The target was a phage tail assembly protein from Eubacteriales, or possibly one domain of it: MEEKRTEKQETAVQEEAAPKRKNDWKVIRLSKAVMHMGNPVRELDLTGLDSLTLDDMTELYNLYEELGGTGTIMQESSLLFAKLVTQRLTGLTMETLGQIPAKDAVKLKNRLYRFFYMSV

The starting binder was a nanobody (VHH): QVQLQESGGGLVQPGGSLRLSCAASGFNFRTYAMSWVRQAPGEGREWVSYISGNGSLTYYADSVKGRFTIARDNVKNTLYLLMDSLKSDDTAVYYCARVSGPLYSPSDLLGNSVWGQGTQVTVSS

Folding the sequences together gives this model.
């Protein structure tokens, strides 16, 4: 008597292996989860960058200055500005974003630098 | 100019359901986190729920978790609150709010947001 593992051939449940083509690099997977209001956050979805307008940027620069970001010419390359953009797009609190591992925070800053200063 | 107009409030019996809507105009709706805040008679304002700009992250106050659902439609520029299993404690004016300033905790939703006019929800038998 031979026993075979019967699997449903219907659907090999694969995670979406093909995320959004143009915006794949704008979703940042965290090296460890951070907690936001009791829920684990494992990624930062920055695909909303494509929708930012001049008025959005003006408000973000104003917040950056309010939080002590004065004197910087390249605000888009600072960790504080990256935090503000990320909060704007994700709704995560400044406290939650402040707990992101440093390695992931540098990755975030580099992705924003790519968006603002490099061809896309 | 920024405008938020709530609708869908009304009188409902305990255990009933309502869907609130908020029409947004005058700003880039899809880039802003949005929230619902309520104020019961004789009480201060209380945050209820908020949602990220693209809708992927949703948050609820403990008093409504499991009963209320926040959603948004970025094509129609509309925010929703689906309220189920309503209780008399849910009686309040419900406000739609845009999150405009830095958010350090959910209580900041009460102080750094642009507000609508509100819609009354009354839960009584």
């Amino acid at each position: 008597m031979e026993e075979k593992r019967t699997e449903k051939q219907e659907t090999a449940v694969q995670e979406e292996a093909a995320p959004k083509r143009k915006n794949d690099w704008k979703v940042i997977r965290l090296s460890k989860a951070v907690m936001h209001m009791g829920n684990p956050v494992r990624e930062l979805d920055l695909t909303g960058l494509d929708s930012l307008t001049l008025d959005d940027m003006t408000e973000l620069y104003n917040l950056y200055e309010e939080l002590g970001g004065t004197g910087t010419i390249m605000q888009e390359s600072s960790l504080l500005f990256a935090k503000l953009v990320t909060q704007r797009l994700t709704g995560l609190t400044m406290e939650t974003l402040g707990q992101i591992p440093a390695k992931d925070a540098v990755k975030l800053k580099n992705r924003l630098y790519r968006f603002f200063y490099m061809s896309v | 100019q920024v405008q938020l107009q709530e609708s869908g409030g009304g009188l409902v019996q305990p255990g009933g359901s309502l869907r609130l809507s908020c029409a947004a105009s005058g700003f880039n709706f899809r880039t802003y986190a949005m929230s619902w805040v309520r104020q019961a008679p004789g009480e201060g304002r209380e945050w209820v729920s908020y949602i990220s700009g693209n809708g992927s992250l949703t948050y609820y106050a403990d008093s409504v978790k499991g009963r209320f659902t926040i959603a948004r439609d970025n094509v129609k520029n509309t925010l929703y609150l689906l309220m189920d299993s309503l209780k008399s404690d849910d009686t309040a004016v419900y406000y739609c709010a845009r999150v405009s300033g830095p958010l350090y905790s959910p209580s900041d939703l009460l102080g750094n947001s642009v507000w609508g006019q509100g819609t009354q929800v009354t839960v009584s038998s």

The site combined helices, strands and loops. The nanobody's CDR1 met the target's polar Ser51, Asp56, Glu59 and Arg88. CDR2 lay across the target's His36, Met37 and Asp45 and the stretch from Thr90 to Leu92, while CDR3 reached target Gln87, Thr93 and Met94.

Every structure here was predicted, and every judgment of binding was drawn from those models without any measurement. Residues are numbered sequentially along each chain, not by an antibody scheme. Each mutant was made from, and compared with, the best nanobody so far, called the template.

T31Q/P106L had a far lower predicted affinity than the start. In CDR1, Thr31 had rested against target Ser51 and Leu52 and hydrogen-bonded to Asp56, while its backbone bonded to Arg88. In CDR3, Pro106 had touched target Met37. The mutant could not be placed reliably, so its contacts were unknown, and neither mutation could be blamed alone.

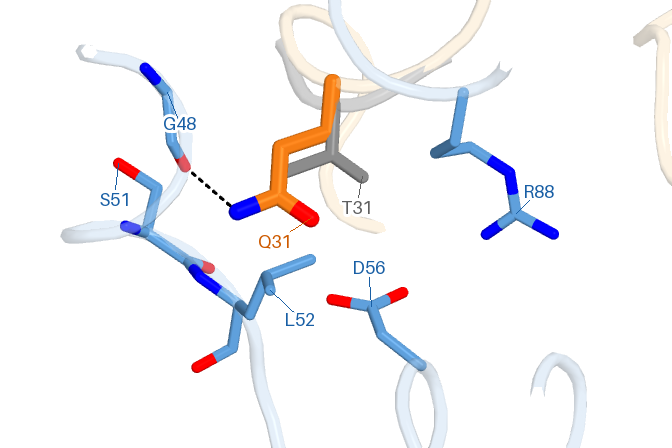
T31Q beside target Ser51, Leu52, Asp56 and Arg88, with the old side chain gray, the new one orange and target residues blue. Here and below, any dashes link polar atoms that lie close in one sampled model; the text follows the consensus of the predictions, so the two can differ.

Y50R/S52Y, in CDR2, was predicted to be deleterious. The binder's Tyr50 had hydrogen-bonded to target His36 and the Gly91 backbone while lying against Met37 and Gly91, and its Ser52 had sat on target Thr90. No dependable pose emerged. Replacing a ring with a charge, or a small residue with a bulky one, may have spoiled a close fit.

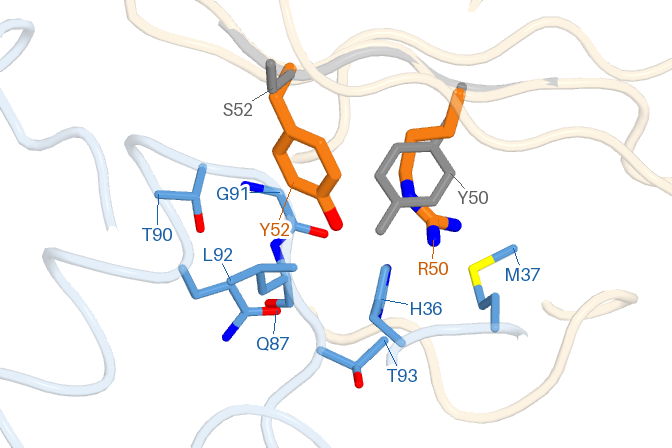
Y50R/S52Y laid onto the template's pose, near target His36, Met37, Thr90 and Gly91.

T31L/Y104F was expected to hurt. Leucine lacks the hydroxyl that bonded the binder's Thr31 to target Asp56, whereas phenylalanine retains the ring of CDR3's Tyr104, which had met target Met94. That made position 31 the likelier cause, although the mutations were not separated and the modelled pose was uncertain.

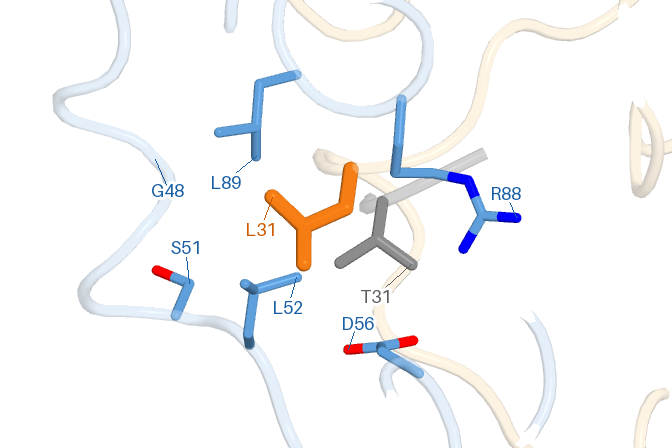
T31L among target Ser51, Leu52, Asp56, Arg88 and Leu89.

With P102V, predicted affinity was far higher. Pro102 in CDR3 had only grazed target Leu63 and Gln87, but valine settled against the target's Leu63, Leu67 and Met94. The binder's Tyr104 also gained a main-chain hydrogen bond with target Glu95. A branched aliphatic side chain plausibly suited this hydrophobic patch, and removing proline's ring may have let the loop adjust. This mutant became the template.

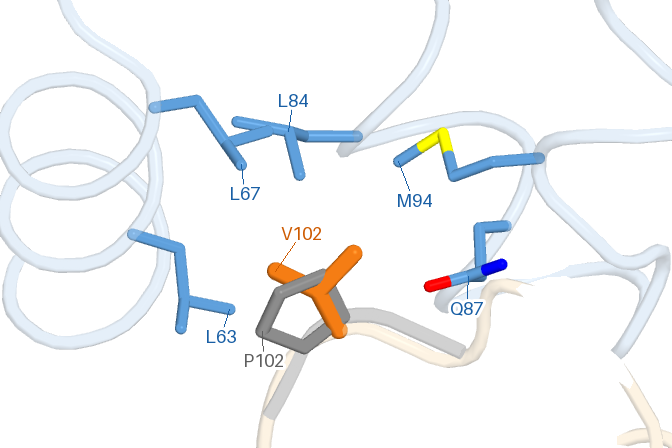
P102V facing target Leu63, Leu67, Leu84, Gln87 and Met94.

S56A/V102P was far inferior by the score. The restored proline touched target Leu63 and Leu67 but not Met94, and the hydrogen bonds from binder Tyr104 to target Glu95 and from binder Thr31 to target Asp56 disappeared. In CDR2, Ala56 gave up only a marginal contact with target Asp45. Given the preceding result, the proline probably accounted for most of the decline.

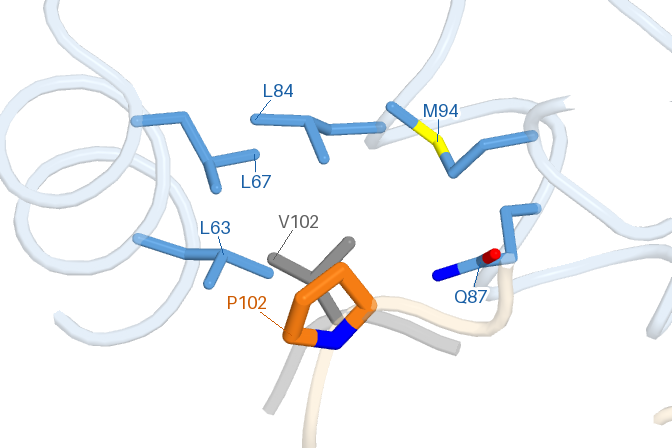
V102P with target Leu63, Leu67, Leu84, Gln87 and Met94.

S105K was predicted to be neutral. Serine and lysine alike only brushed target Thr93 and Glu95 from this CDR3 position, and the new positive charge formed no salt bridge with the glutamate. The template kept its serine.

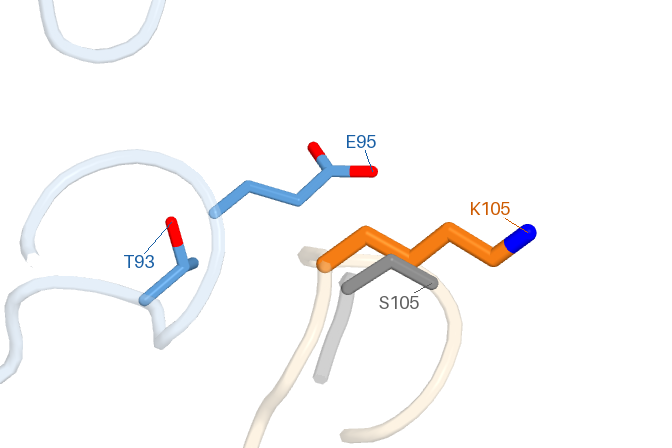
S105K near target Thr93 and Glu95.

L57I lowered the predicted affinity. Leu57 in CDR2 had leaned on target Thr90, which isoleucine scarcely reached, perhaps because it branches closer to the backbone. New contacts elsewhere, from binder Asn28 to target Asp56 and from binder Asn54 to target Thr47, did not compensate.

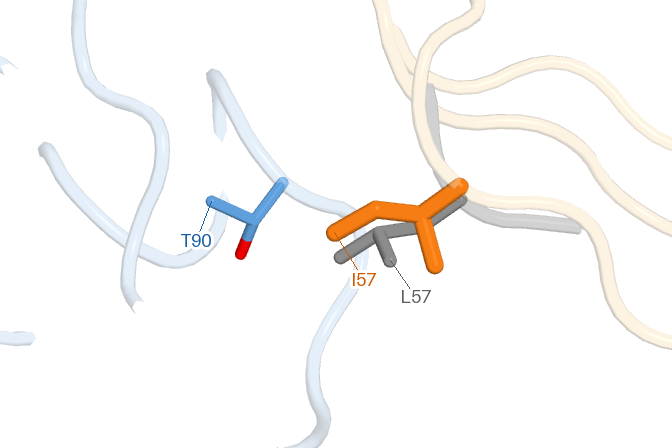
L57I next to target Thr90.

T31E/Y50N was predicted to be severely damaging. The binder's Glu31 formed a salt bridge with target Arg88, but it lost threonine's hydrogen bond to target Asp56 and put a negative charge beside that acid. Its Asn50 still bonded to the target's Gly91 backbone, yet gave up the His36 bond and the packing against Met37 and Gly91. Neighbouring contacts shifted as well. Charge repulsion, the missing ring or both could have outweighed the salt bridge.

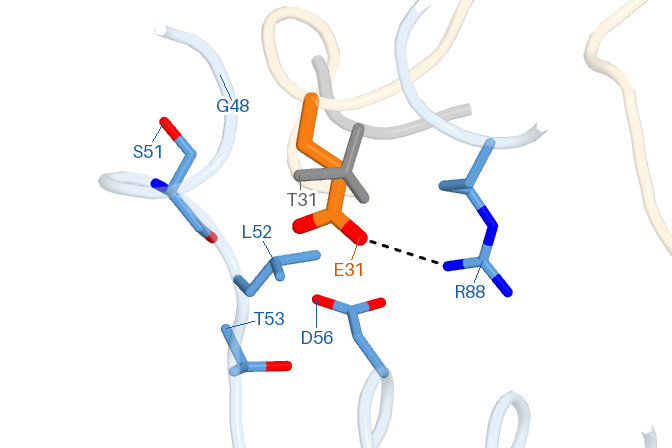
T31E with target Ser51, Leu52, Asp56 and Arg88.

A33V/L109I was predicted to be beneficial, and both mutations entered the template. Val33 in CDR1 only skimmed target Gln87, Arg88 and Gly91, and position 109 in CDR3 had no stable target contact before or after. Elsewhere, binder Asn54 gained a hydrogen bond to target Thr47, binder Leu103 shifted its packing from target Thr93 to Gln87, and binder Tyr104 lost its bond to target Glu95. These contacts did not clearly explain the gain or assign it to either mutation.

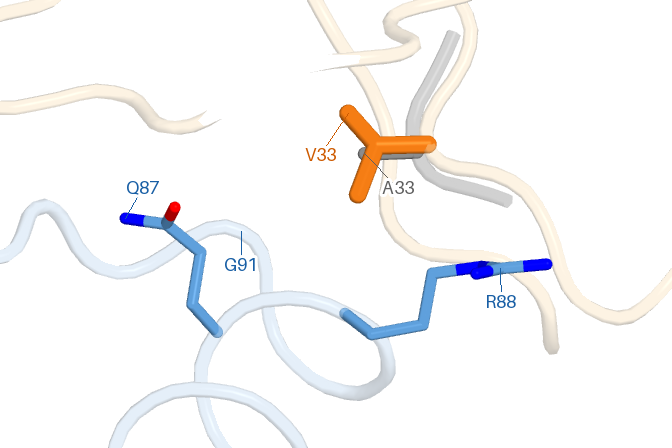
A33V near target Gln87, Arg88 and Gly91.

Y32R left predicted affinity about the same and was not adopted. Tyr32 in CDR1 had packed against and hydrogen-bonded to target Glu59 and Arg88. Arginine made a salt bridge with the glutamate but also lay close to the positive Arg88, so attraction and repulsion may have cancelled.

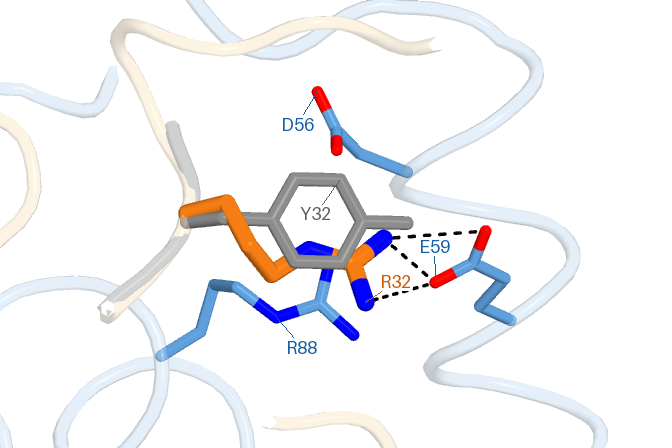
Y32R beside target Asp56, Glu59 and Arg88.

L103Q was expected to hurt badly. Leu103 in CDR3 had rested on target Gln87, with backbone hydrogen bonds to both Gln87 and Met94. Glutamine kept only glancing contacts there. Farther away, binder Tyr59 lost its hold on target Thr90 and Gly91, and binder Asn54 its bond to target Thr47, suggesting that the polar side chain disturbed the seating beyond its own loop.

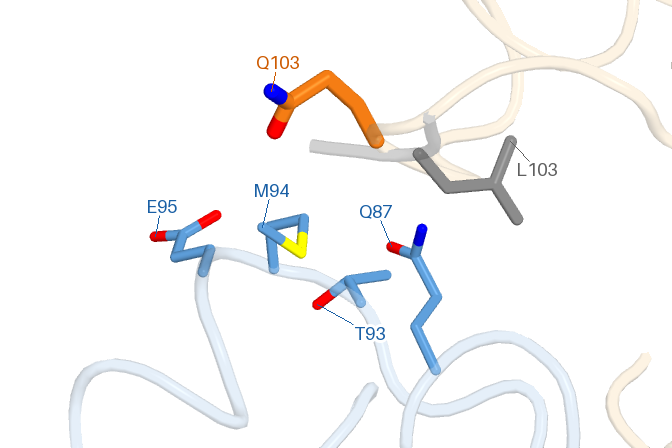
L103Q among target Gln87, Thr93, Met94 and Glu95.

L103G was predicted to be tolerated, with no gain, so leucine stayed. Glycine hardly touched target Gln87, but the backbones of binder Val102 and Tyr104 bonded to it instead. The leucine side chain was thus dispensable, perhaps because a flexible loop could rearrange. Binder Tyr59 lost the same contacts as with glutamine, so that loss alone could not explain the glutamine result.

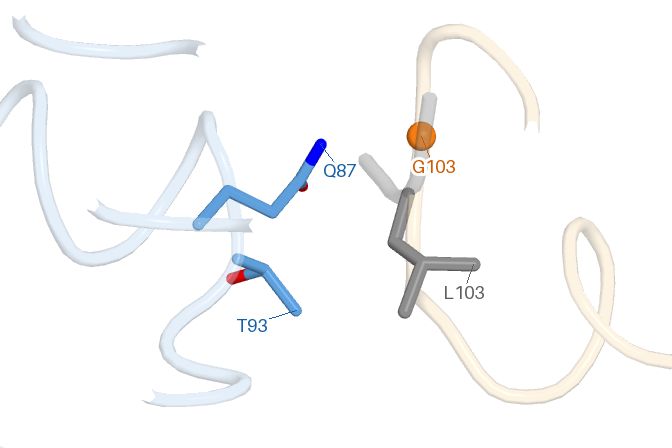
L103G with target Gln87 and Thr93.

For Y50L/Y59L, predicted affinity fell sharply. The two CDR2 tyrosines had together covered target His36, Met37 and Gly91, with hydrogen bonds to His36 and to the backbones of Thr90 and Gly91. The mutant gave no trustworthy pose. Leucine offers neither a flat ring nor a hydroxyl, so hydrophobicity alone seemed insufficient at one or both positions.

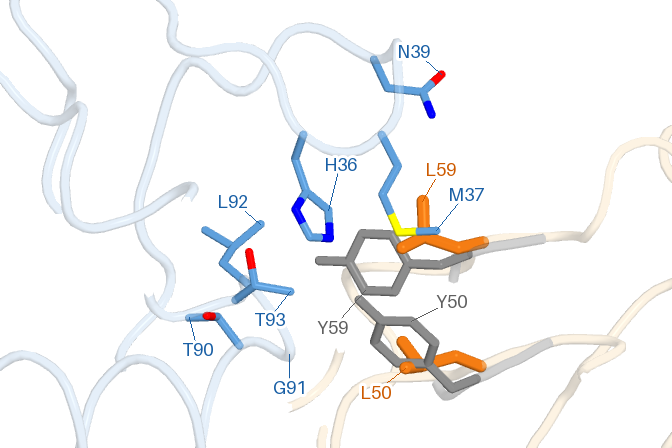
Y50L/Y59L near target His36, Met37, Thr90, Gly91 and Leu92.

T31N was inferior by the score. Asparagine kept the hydrogen bonds to target Asp56 and Arg88 and added bonds to Ser51, but no longer packed against Leu52. The binder's Asn28 and Asn54 also lost their bonds to target Asp56 and Thr47, respectively. Threonine's compact pairing of a hydroxyl and a methyl apparently fitted this partly hydrophobic spot better than extra polar contacts did.

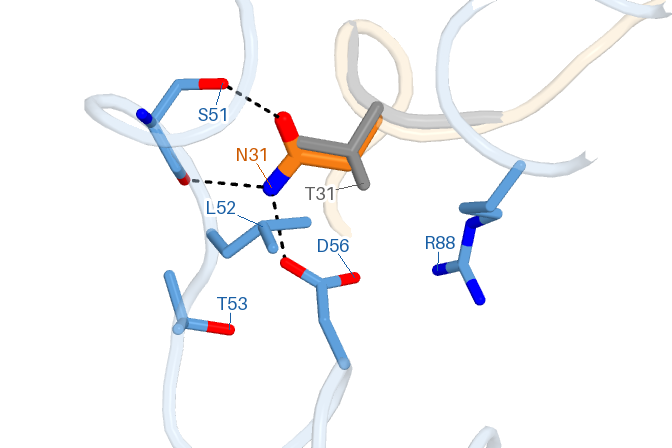
T31N, with the old binder laid onto the new pose, beside target Ser51, Leu52, Asp56 and Arg88.

V102F was predicted to be deleterious. Phenylalanine touched target Leu67 and Met94, just as valine did in this template, but the binder's Tyr104 moved off target Met94 and onto Glu95. The larger ring reached no new partner and may have crowded the loop.

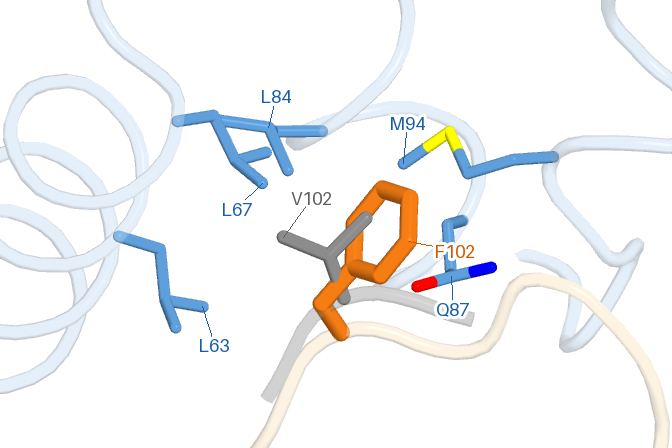
V102F facing target Leu63, Leu67, Leu84, Gln87 and Met94.

Y32P came out about level with the template by the score and was not kept. Proline gave up tyrosine's hydrogen bonds to target Glu59 and Arg88, retaining only a faint contact with the latter. Binder Asn28 gained packing against target Thr53, while binder Arg98 came near the like-charged target Arg88. The tyrosine's contacts seemed to contribute less than their appearance suggested.

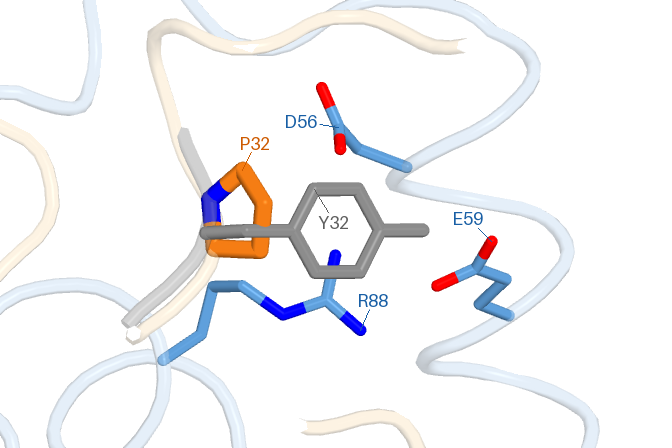
Y32P near target Asp56, Glu59 and Arg88.

Y32N/Y50F was predicted to be neutral, leaving the template unchanged. The binder's Asn32 still lay against target Arg88, without tyrosine's hydrogen bonds. Its Phe50 lost the bonds to target His36 and Gly91 and rested on Met37. Since the mutants carrying arginine, asparagine or leucine at position 50 had all fared worse, the ring probably mattered more than the hydroxyl, although each included a second mutation.

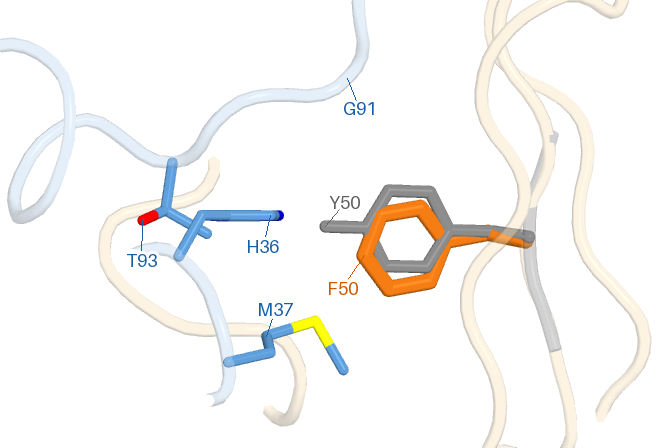
Y50F with target His36, Met37, Gly91 and Thr93.

G53A/L57M, in CDR2, was predicted to be advantageous and was carried forward. The binder's Gly53 had scarcely met target Leu89, whereas alanine packed against it and formed a main-chain hydrogen bond with it. Binder Met57 exchanged leucine's contact with target Thr90 for one with Val41. The added methyl may have steadied the loop, and flexible methionine may have reached a more hydrophobic partner, but neither mutation was tested alone.

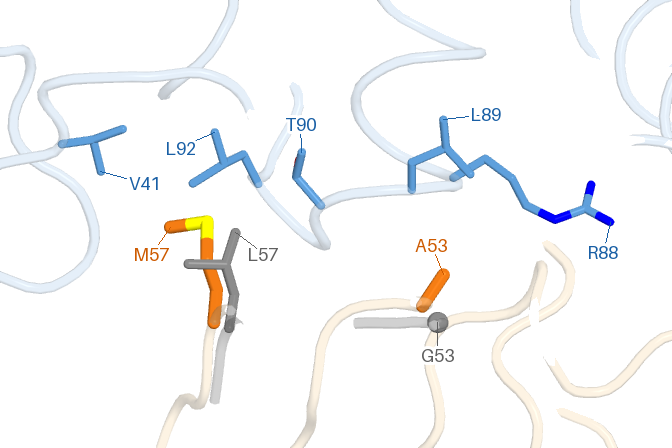
G53A/L57M among target Val41, Arg88, Leu89, Thr90 and Leu92.

The best design overall combined A33V/G53A/L57M/P102V/L109I, with a confidently modelled interface and a far higher predicted affinity than the start: QVQLQESGGGLVQPGGSLRLSCAASGFNFRTYVMSWVRQAPGEGREWVSYISANGSMTYYADSVKGRFTIARDNVKNTLYLLMDSLKSDDTAVYYCARVSGVLYSPSDILGNSVWGQGTQVTVSS

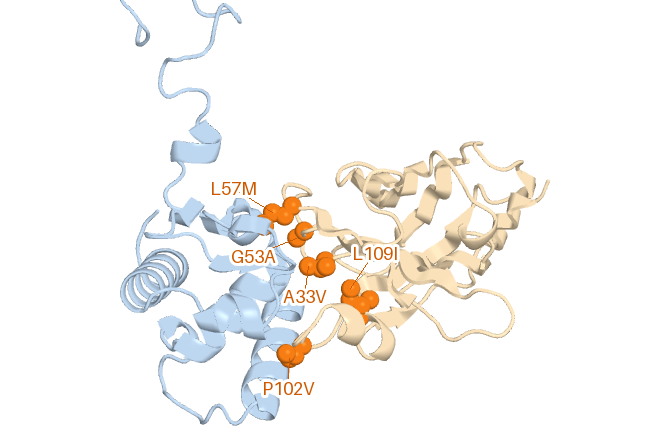
The final complex, with the target pale blue, the binder pale orange and side chains that differ from the start as orange spheres.

Against this target, the predictions most clearly favored a compact aliphatic residue at binder position 102, facing the target's Leu63, Leu67 and Met94, where valine outranked both proline and phenylalanine. In CDR1 they favored Thr31, which could hydrogen-bond to target Asp56 while touching Leu52. In CDR2 they favored aromatic rings at positions 50 and 59, over target His36, Met37 and Gly91, and alanine at 53 with methionine at 57, toward target Leu89 and Val41. That CDR2 evidence came from paired mutations, as did the support for the binder's Val33 with Ile109.

Binder positions 32 and 105 were permissive, and a positive charge at either brought no predicted gain. Position 103 accepted leucine or glycine. The predictions argued against glutamine at 103, isoleucine at 57, non-aromatic residues at 50, and larger side chains at 31, including an acid placed beside the target's Asp56.